Student: The target is a bacterial acyl carrier protein: MRMSIEADLGRFICSEVVPEGGVTRGEALISSGKVDSLGLLQILGYIEQNYGVTLLASGNPKDFESIHTLSAAILRARTRSV

The starting nanobody, numbered sequentially along its chain, is: QVQLVESGGGLVQAGGSLRLSCAASGLTGSPYIMGWFRQAPGKEREFVAAISRTGFTIYADSVKGRFTISRDNSKNTQYLQMNSLKPEDTAVYYCAARARRPNSPGSLVNYWGQGTQVTVSS

Every structure and outcome here comes from computer prediction, with nothing measured in a lab.

What does p.Arg98Tyr/p.Arg100Phe do to the nanobody?

Tutor: This variant is predicted to bind more weakly. In CDR3, Arg98 hydrogen-bonds to the target's Val17 backbone and Gln42 and lies against Leu38 and Gly39, while Arg100 has no lasting contact. The variant cannot be placed reliably, perhaps because tyrosine cannot reproduce arginine's bonding.

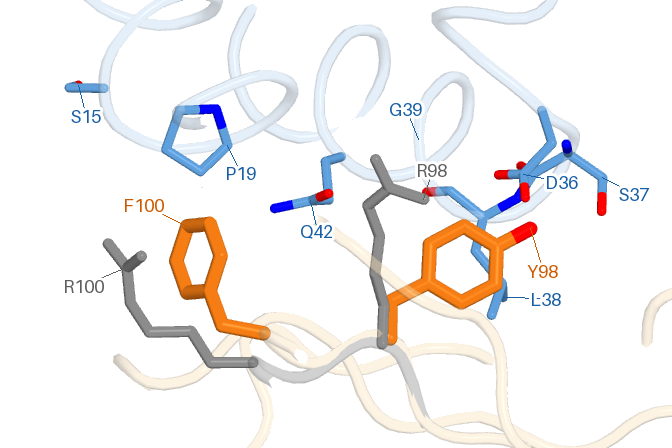
The p.Arg98Tyr/p.Arg100Phe variant overlaid on the baseline pose, with old side chains gray, new ones orange and target residues, including Asp36, Leu38 and Gln42, blue. Only one of the repeated predictions is pictured each time, with dashes for its possible hydrogen bonds; some don't hold up in repeat predictions, and the text doesn't count them.

Student: What about p.Phe56Leu/p.Asn110Tyr?

Tutor: Predicted binding is much weaker. Phe56 in CDR2 rests on the target's helical Gly45 and Gln49, and Asn110 in CDR3 hydrogen-bonds to its Asp36 and touches Leu38. No dependable pose emerges, so either substitution could be responsible.

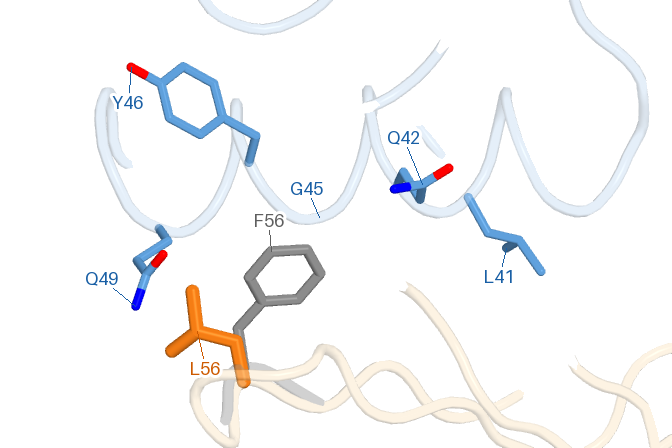
Overlay of p.Phe56Leu near target Gly45 and Gln49.

Student: And p.Leu108Val/p.Asn110Tyr?

Tutor: It is expected to bind more weakly, again with an uncertain pose. Leu108 in CDR3 only grazes the target's Glu16, Val17 and Pro19, so suspicion falls on the bulky tyrosine beside target Asp36.

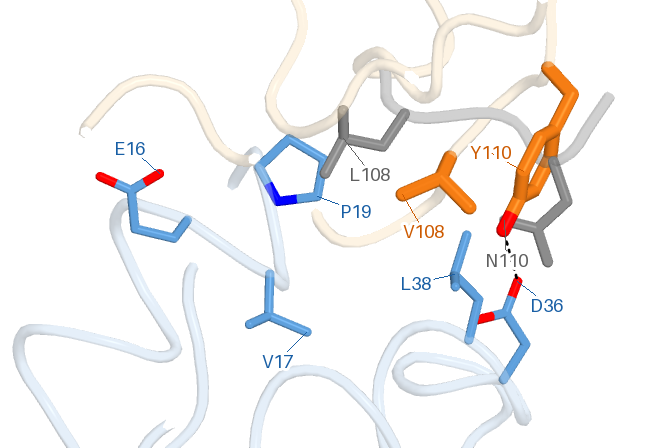
The p.Leu108Val/p.Asn110Tyr substitutions near target Pro19, Asp36 and Leu38.

Student: How does p.Phe56Ser/p.Arg98Phe fare?

Tutor: The prediction is weaker binding, with no trustworthy pose. Serine offers little surface to cover target Gly45, and phenylalanine cannot donate Arg98's hydrogen bonds. Either loss could matter.

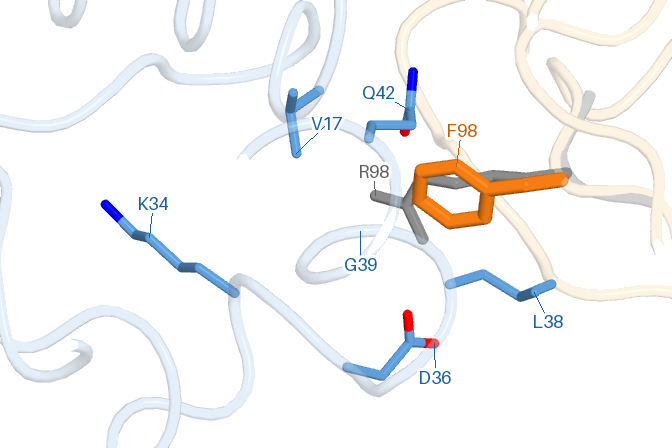
Overlay of p.Arg98Phe near target Val17, Asp36 and Gln42.

Student: What happens with p.Tyr32Ala/p.Ile58Met?

Tutor: It is predicted to bind much more tightly and becomes the baseline. In CDR1, Tyr32 lay against the target's Glu16, whereas alanine just brushes Gln42. In CDR2, Ile58 touched target Leu41 and Leu56, while methionine spans Leu41 and Gly45. The binder's Arg98 loses its Gly39 contact. Flexible methionine may fit the helix better, or removing the ring may let the binder settle, but the effects cannot be separated.

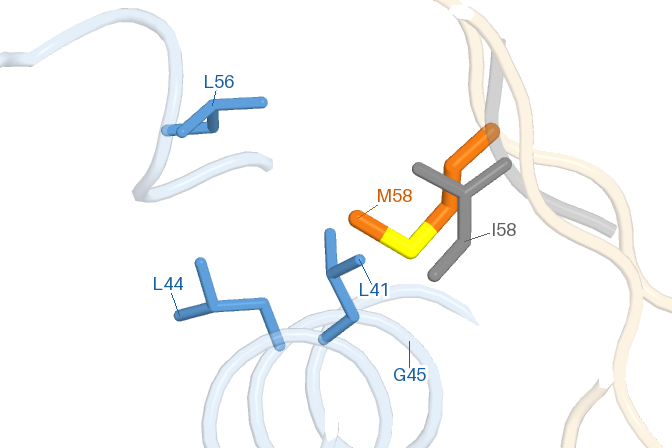
The p.Ile58Met substitution near target Leu41, Gly45 and Leu56.

Student: From there, what does p.Arg53Lys/p.Leu108Met do?

Tutor: Predicted binding is about the same, so the baseline stands. Lysine in CDR2 loses Arg53's faint contact with target Glu16, and methionine keeps Leu108's contact with Pro19 but not Val17. Gains elsewhere, including a salt bridge from binder Arg100 to Glu16, may compensate.

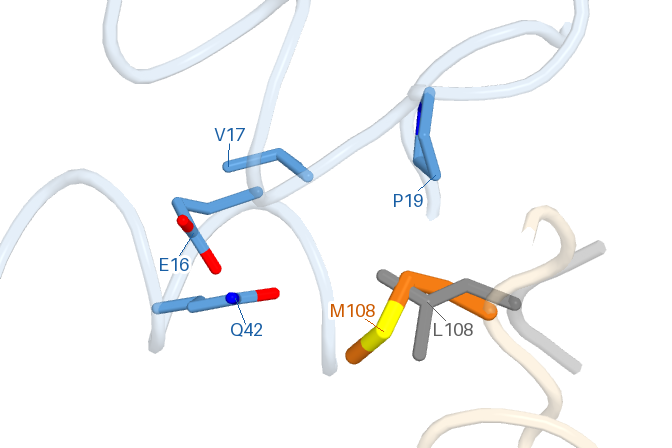
The p.Leu108Met substitution near target Val17 and Pro19.

Student: And p.Arg98His/p.Asn110Lys?

Tutor: It should bind much more weakly, by the prediction, and its pose is unresolved. In this baseline, Arg98 also forms a salt bridge with target Asp36, Asn110's partner. Histidine is shorter and mostly neutral, and a lysine nearby evidently does not make up for it.

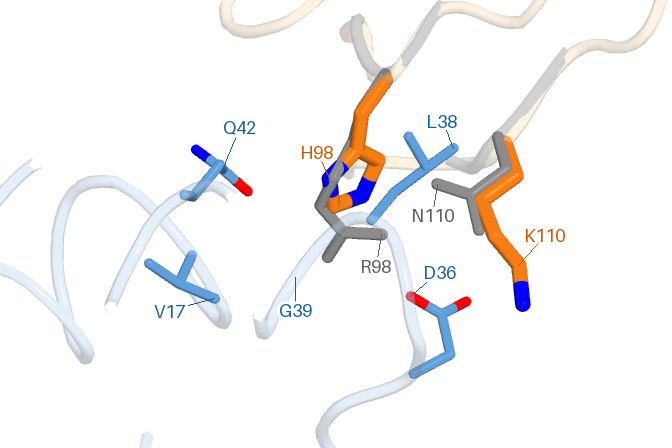
Overlay of p.Arg98His/p.Asn110Lys near target Asp36, Leu38 and Gln42.

Student: What about p.Arg98Leu/p.Ser107Arg?

Tutor: Much weaker binding is predicted, without a reliable pose. Leucine lacks Arg98's charge and hydrogen bonding. Ser107 in CDR3 hydrogen-bonds to the target's loop residue Glu20, and arginine, though complementary in charge, may be too long there.

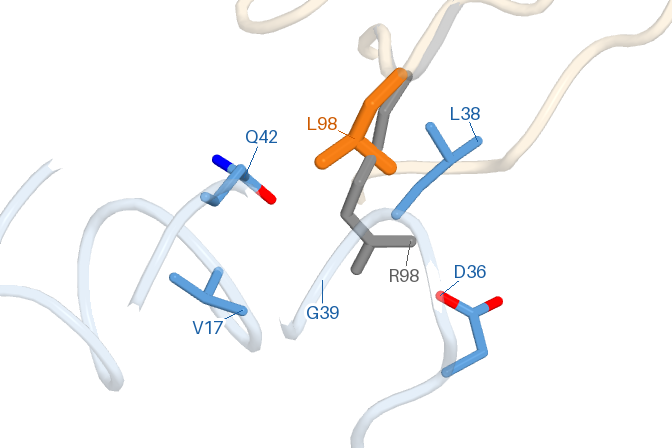
Overlay of p.Arg98Leu near target Asp36, Leu38 and Gln42.

Student: How about p.Arg98Lys/p.Ser107Tyr?

Tutor: This variant is predicted to bind more weakly. Lysine keeps the salt bridge to target Asp36 and the Leu38 contact, but drops the hydrogen bonds to Val17 and Gln42. Tyr107 leans on Glu20 without serine's hydrogen bond. Charge alone may be insufficient at 98, where arginine's broad tip reaches several partners.

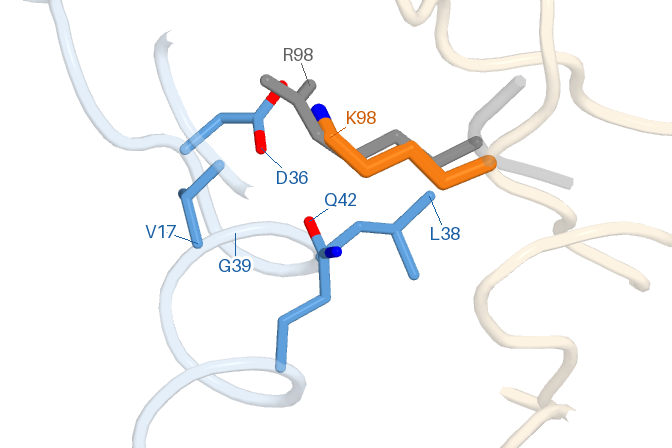
The p.Arg98Lys substitution near target Val17, Asp36 and Gln42.

Student: What does p.Phe56Val/p.Arg98Glu give?

Tutor: A large drop in predicted binding, and no settled pose. Glutamate would bring negative charge toward target Asp36, while valine probably covers less of the Gly45, Glu48 and Gln49 surface beneath Phe56.

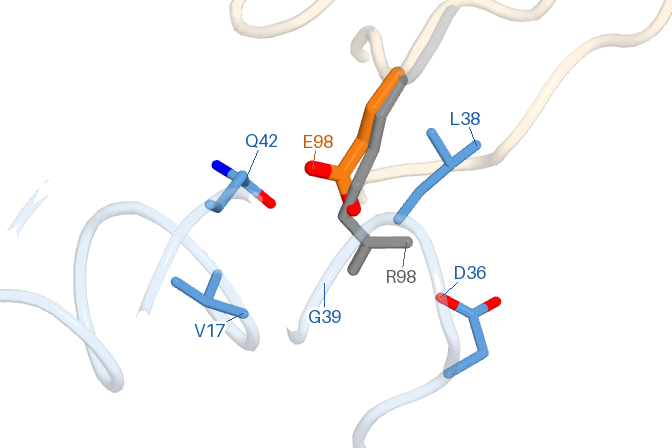
Overlay of p.Arg98Glu near target Asp36 and Gln42.

Student: And p.Met58Ala/p.Leu108Val?

Tutor: Computed binding barely changes, and the baseline stays. Ala58 only skims target Leu41 and Leu56, Val108 keeps Pro19 but loses Val17, and neighboring contacts reshuffle. Methionine therefore seems dispensable, and the tolerance of Val108 adds to the earlier suspicion of Tyr110.

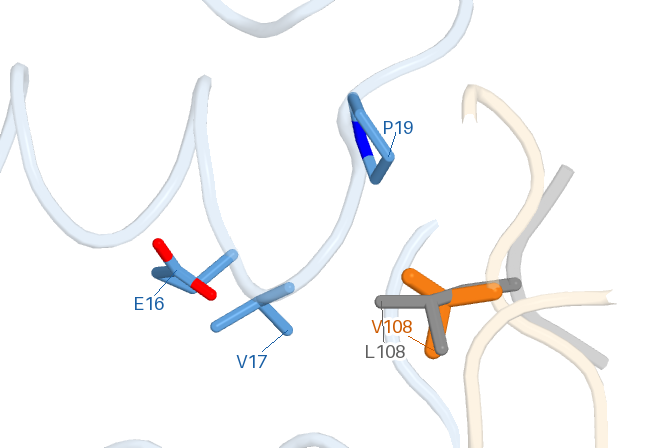
The p.Leu108Val substitution near target Val17 and Pro19.

Student: What about p.Arg98Asp/p.Gly106Thr?

Tutor: It is modelled as binding much more weakly, with no convincing pose. Gly106 in CDR3 hardly reaches target Pro19 and Glu20, so the likelier cause is a short acid replacing Arg98 opposite Asp36.

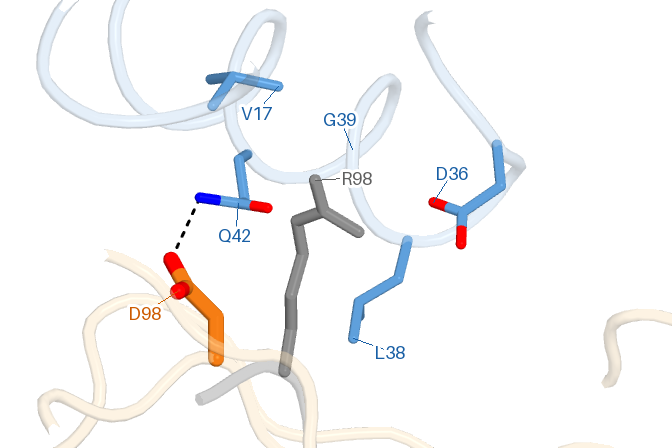
The p.Arg98Asp substitution near target Asp36 and Gln42.

Student: How does p.Phe56Leu/p.Asn110Tyr behave on this baseline?

Tutor: Once more it is predicted to bind much more weakly and cannot be placed reliably. The improved background does not appear to offset losing the ring over target Gly45 together with asparagine's bond to Asp36.

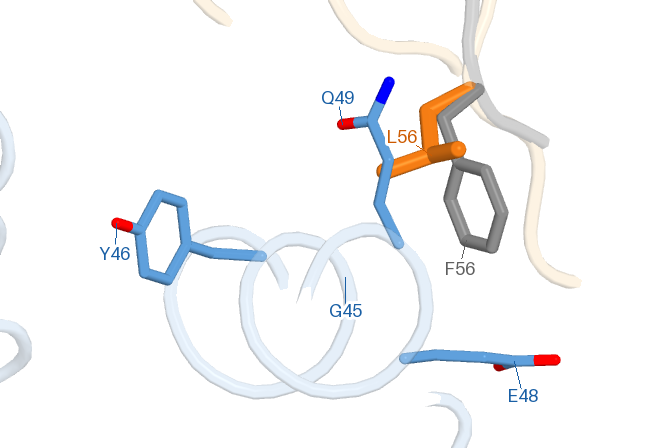
Overlay of p.Phe56Leu near target Gly45, Glu48 and Gln49.

Student: And p.Thr54Asn/p.Asn110Ser?

Tutor: This is predicted to bind more tightly and becomes the baseline. In CDR2, Thr54 scarcely met the target's Gln49, whereas asparagine hydrogen-bonds to it. Ser110 keeps the bond to Asp36 while giving up Leu38, and binder Arg98 regains Gly39. The added bond or the smaller residue at 110 could explain the gain.

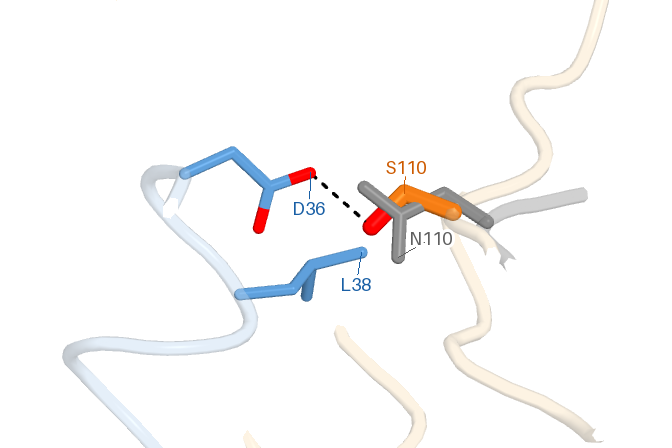
The p.Asn110Ser substitution near target Asp36 and Leu38.

Student: What does p.Ala32Ile/p.Gly106Gln do?

Tutor: Expected binding is essentially unchanged, so it is not carried forward. Isoleucine sits more firmly on target Gln42 than alanine does, and glutamine, like glycine, only grazes Pro19 and Glu20. Both positions seem to have some latitude.

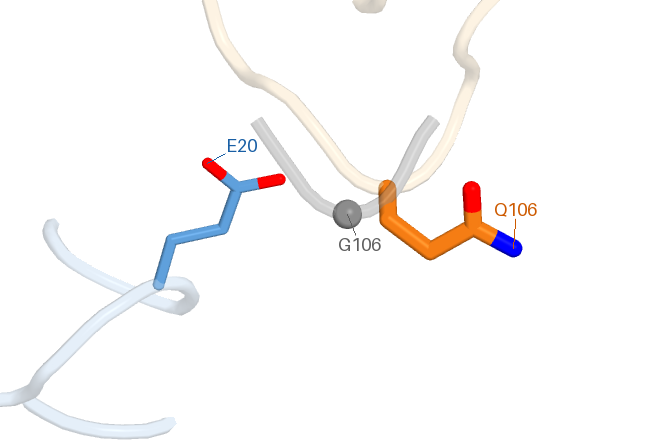
The p.Gly106Gln substitution near target Glu20.

Student: What about p.Arg98Lys/p.Ser110Asn?

Tutor: The variant is predicted to bind much more weakly, and its pose is uncertain. Asn110 bonded to target Asp36 in earlier baselines, so lysine's poorer hydrogen-bonding reach is the stronger suspect, although undoing Ser110 may contribute.

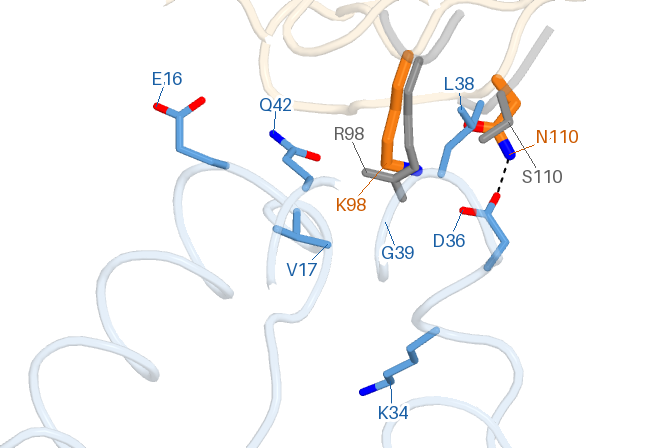
The p.Arg98Lys/p.Ser110Asn substitutions near target Val17, Asp36 and Gln42.

Student: And p.Phe56Gln/p.Ser110Ile?

Tutor: Predicted binding weakens sharply. Glutamine touches target Gly45 and hydrogen-bonds to its backbone, but loses the ring's contacts with Glu48 and Gln49. Isoleucine presses against Asp36 and Leu38 without serine's hydrogen bond, probably a poor setting for a carboxylate. The binder's framework Phe37 also loses Leu41.

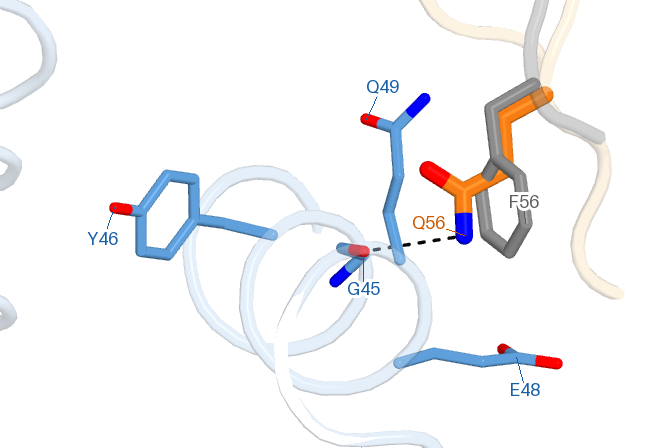
The p.Phe56Gln substitution near target Gly45, Glu48 and Gln49.

Student: How does p.Tyr59Leu/p.Ser110Asp fare?

Tutor: It is predicted to bind much more weakly. Leucine in CDR2 loses Tyr59's slight contact with target Leu56, and aspartate replaces the bond to Asp36 with a like charge, which probably repels. The binder shifts: its Arg100 reaches the target's Ser15 backbone, but framework Phe37 and Phe47 leave Leu41, and Phe47 also leaves Leu56.

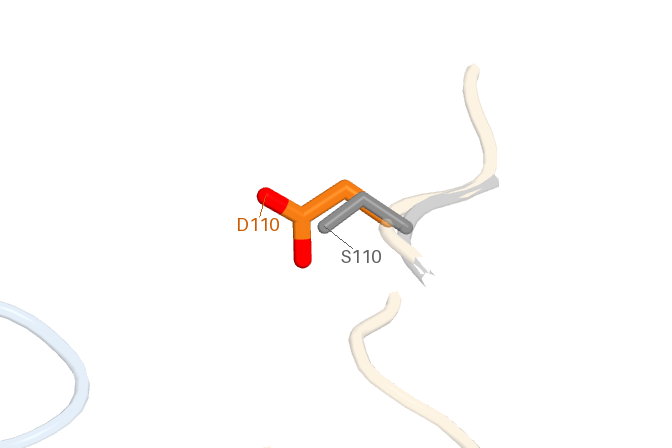
The p.Ser110Asp substitution, with the previous binder overlaid on the new pose and no target residue near enough to show.

Student: Which design comes out best overall?

Tutor: The one carrying p.Tyr32Ala/p.Thr54Asn/p.Ile58Met/p.Asn110Ser. It is predicted to bind much more tightly than the start, with moderate confidence in the modelled interface.

Its sequence is: QVQLVESGGGLVQAGGSLRLSCAASGLTGSPAIMGWFRQAPGKEREFVAAISRNGFTMYADSVKGRFTISRDNSKNTQYLQMNSLKPEDTAVYYCAARARRPNSPGSLVSYWGQGTQVTVSS

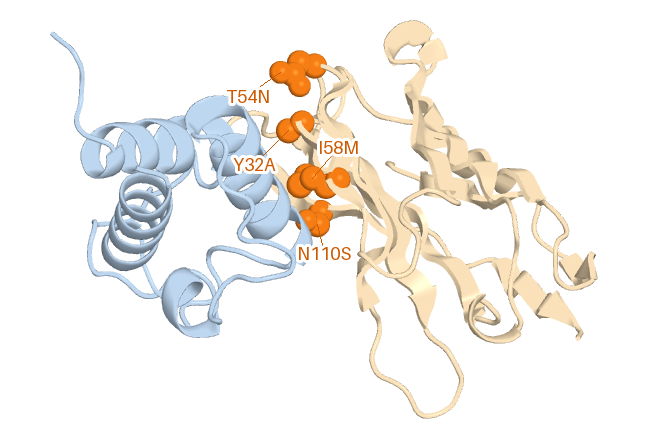
The final complex, with the target pale blue, the binder pale orange and side chains differing from the start as orange spheres.

Student: So what does this target want from a binder?

Tutor: The predictions favor arginine at binder position 98, pairing with target Asp36 and hydrogen-bonding to Gln42 and the Val17 backbone. They favor a small, neutral hydrogen-bond donor at 110, also facing Asp36, with Ser107 meeting Glu20 and Asn54 meeting Gln49.

Around these sits a largely hydrophobic surface. The binder's Ile33, Phe37, Phe47, Ala96 and Trp112, none of them varied here, cover the target's Leu38 and Leu41 between them, and Phe56 lies over Gly45, where the lack of a side chain leaves room for a ring. Positions 32, 58, 106 and 108 look more forgiving.

The predictions argue against replacing Arg98, even with lysine, against losing the Phe56 ring, and against bulky or acidic residues at 110. Since substitutions always come in pairs here, these preferences are inferred from recurring patterns.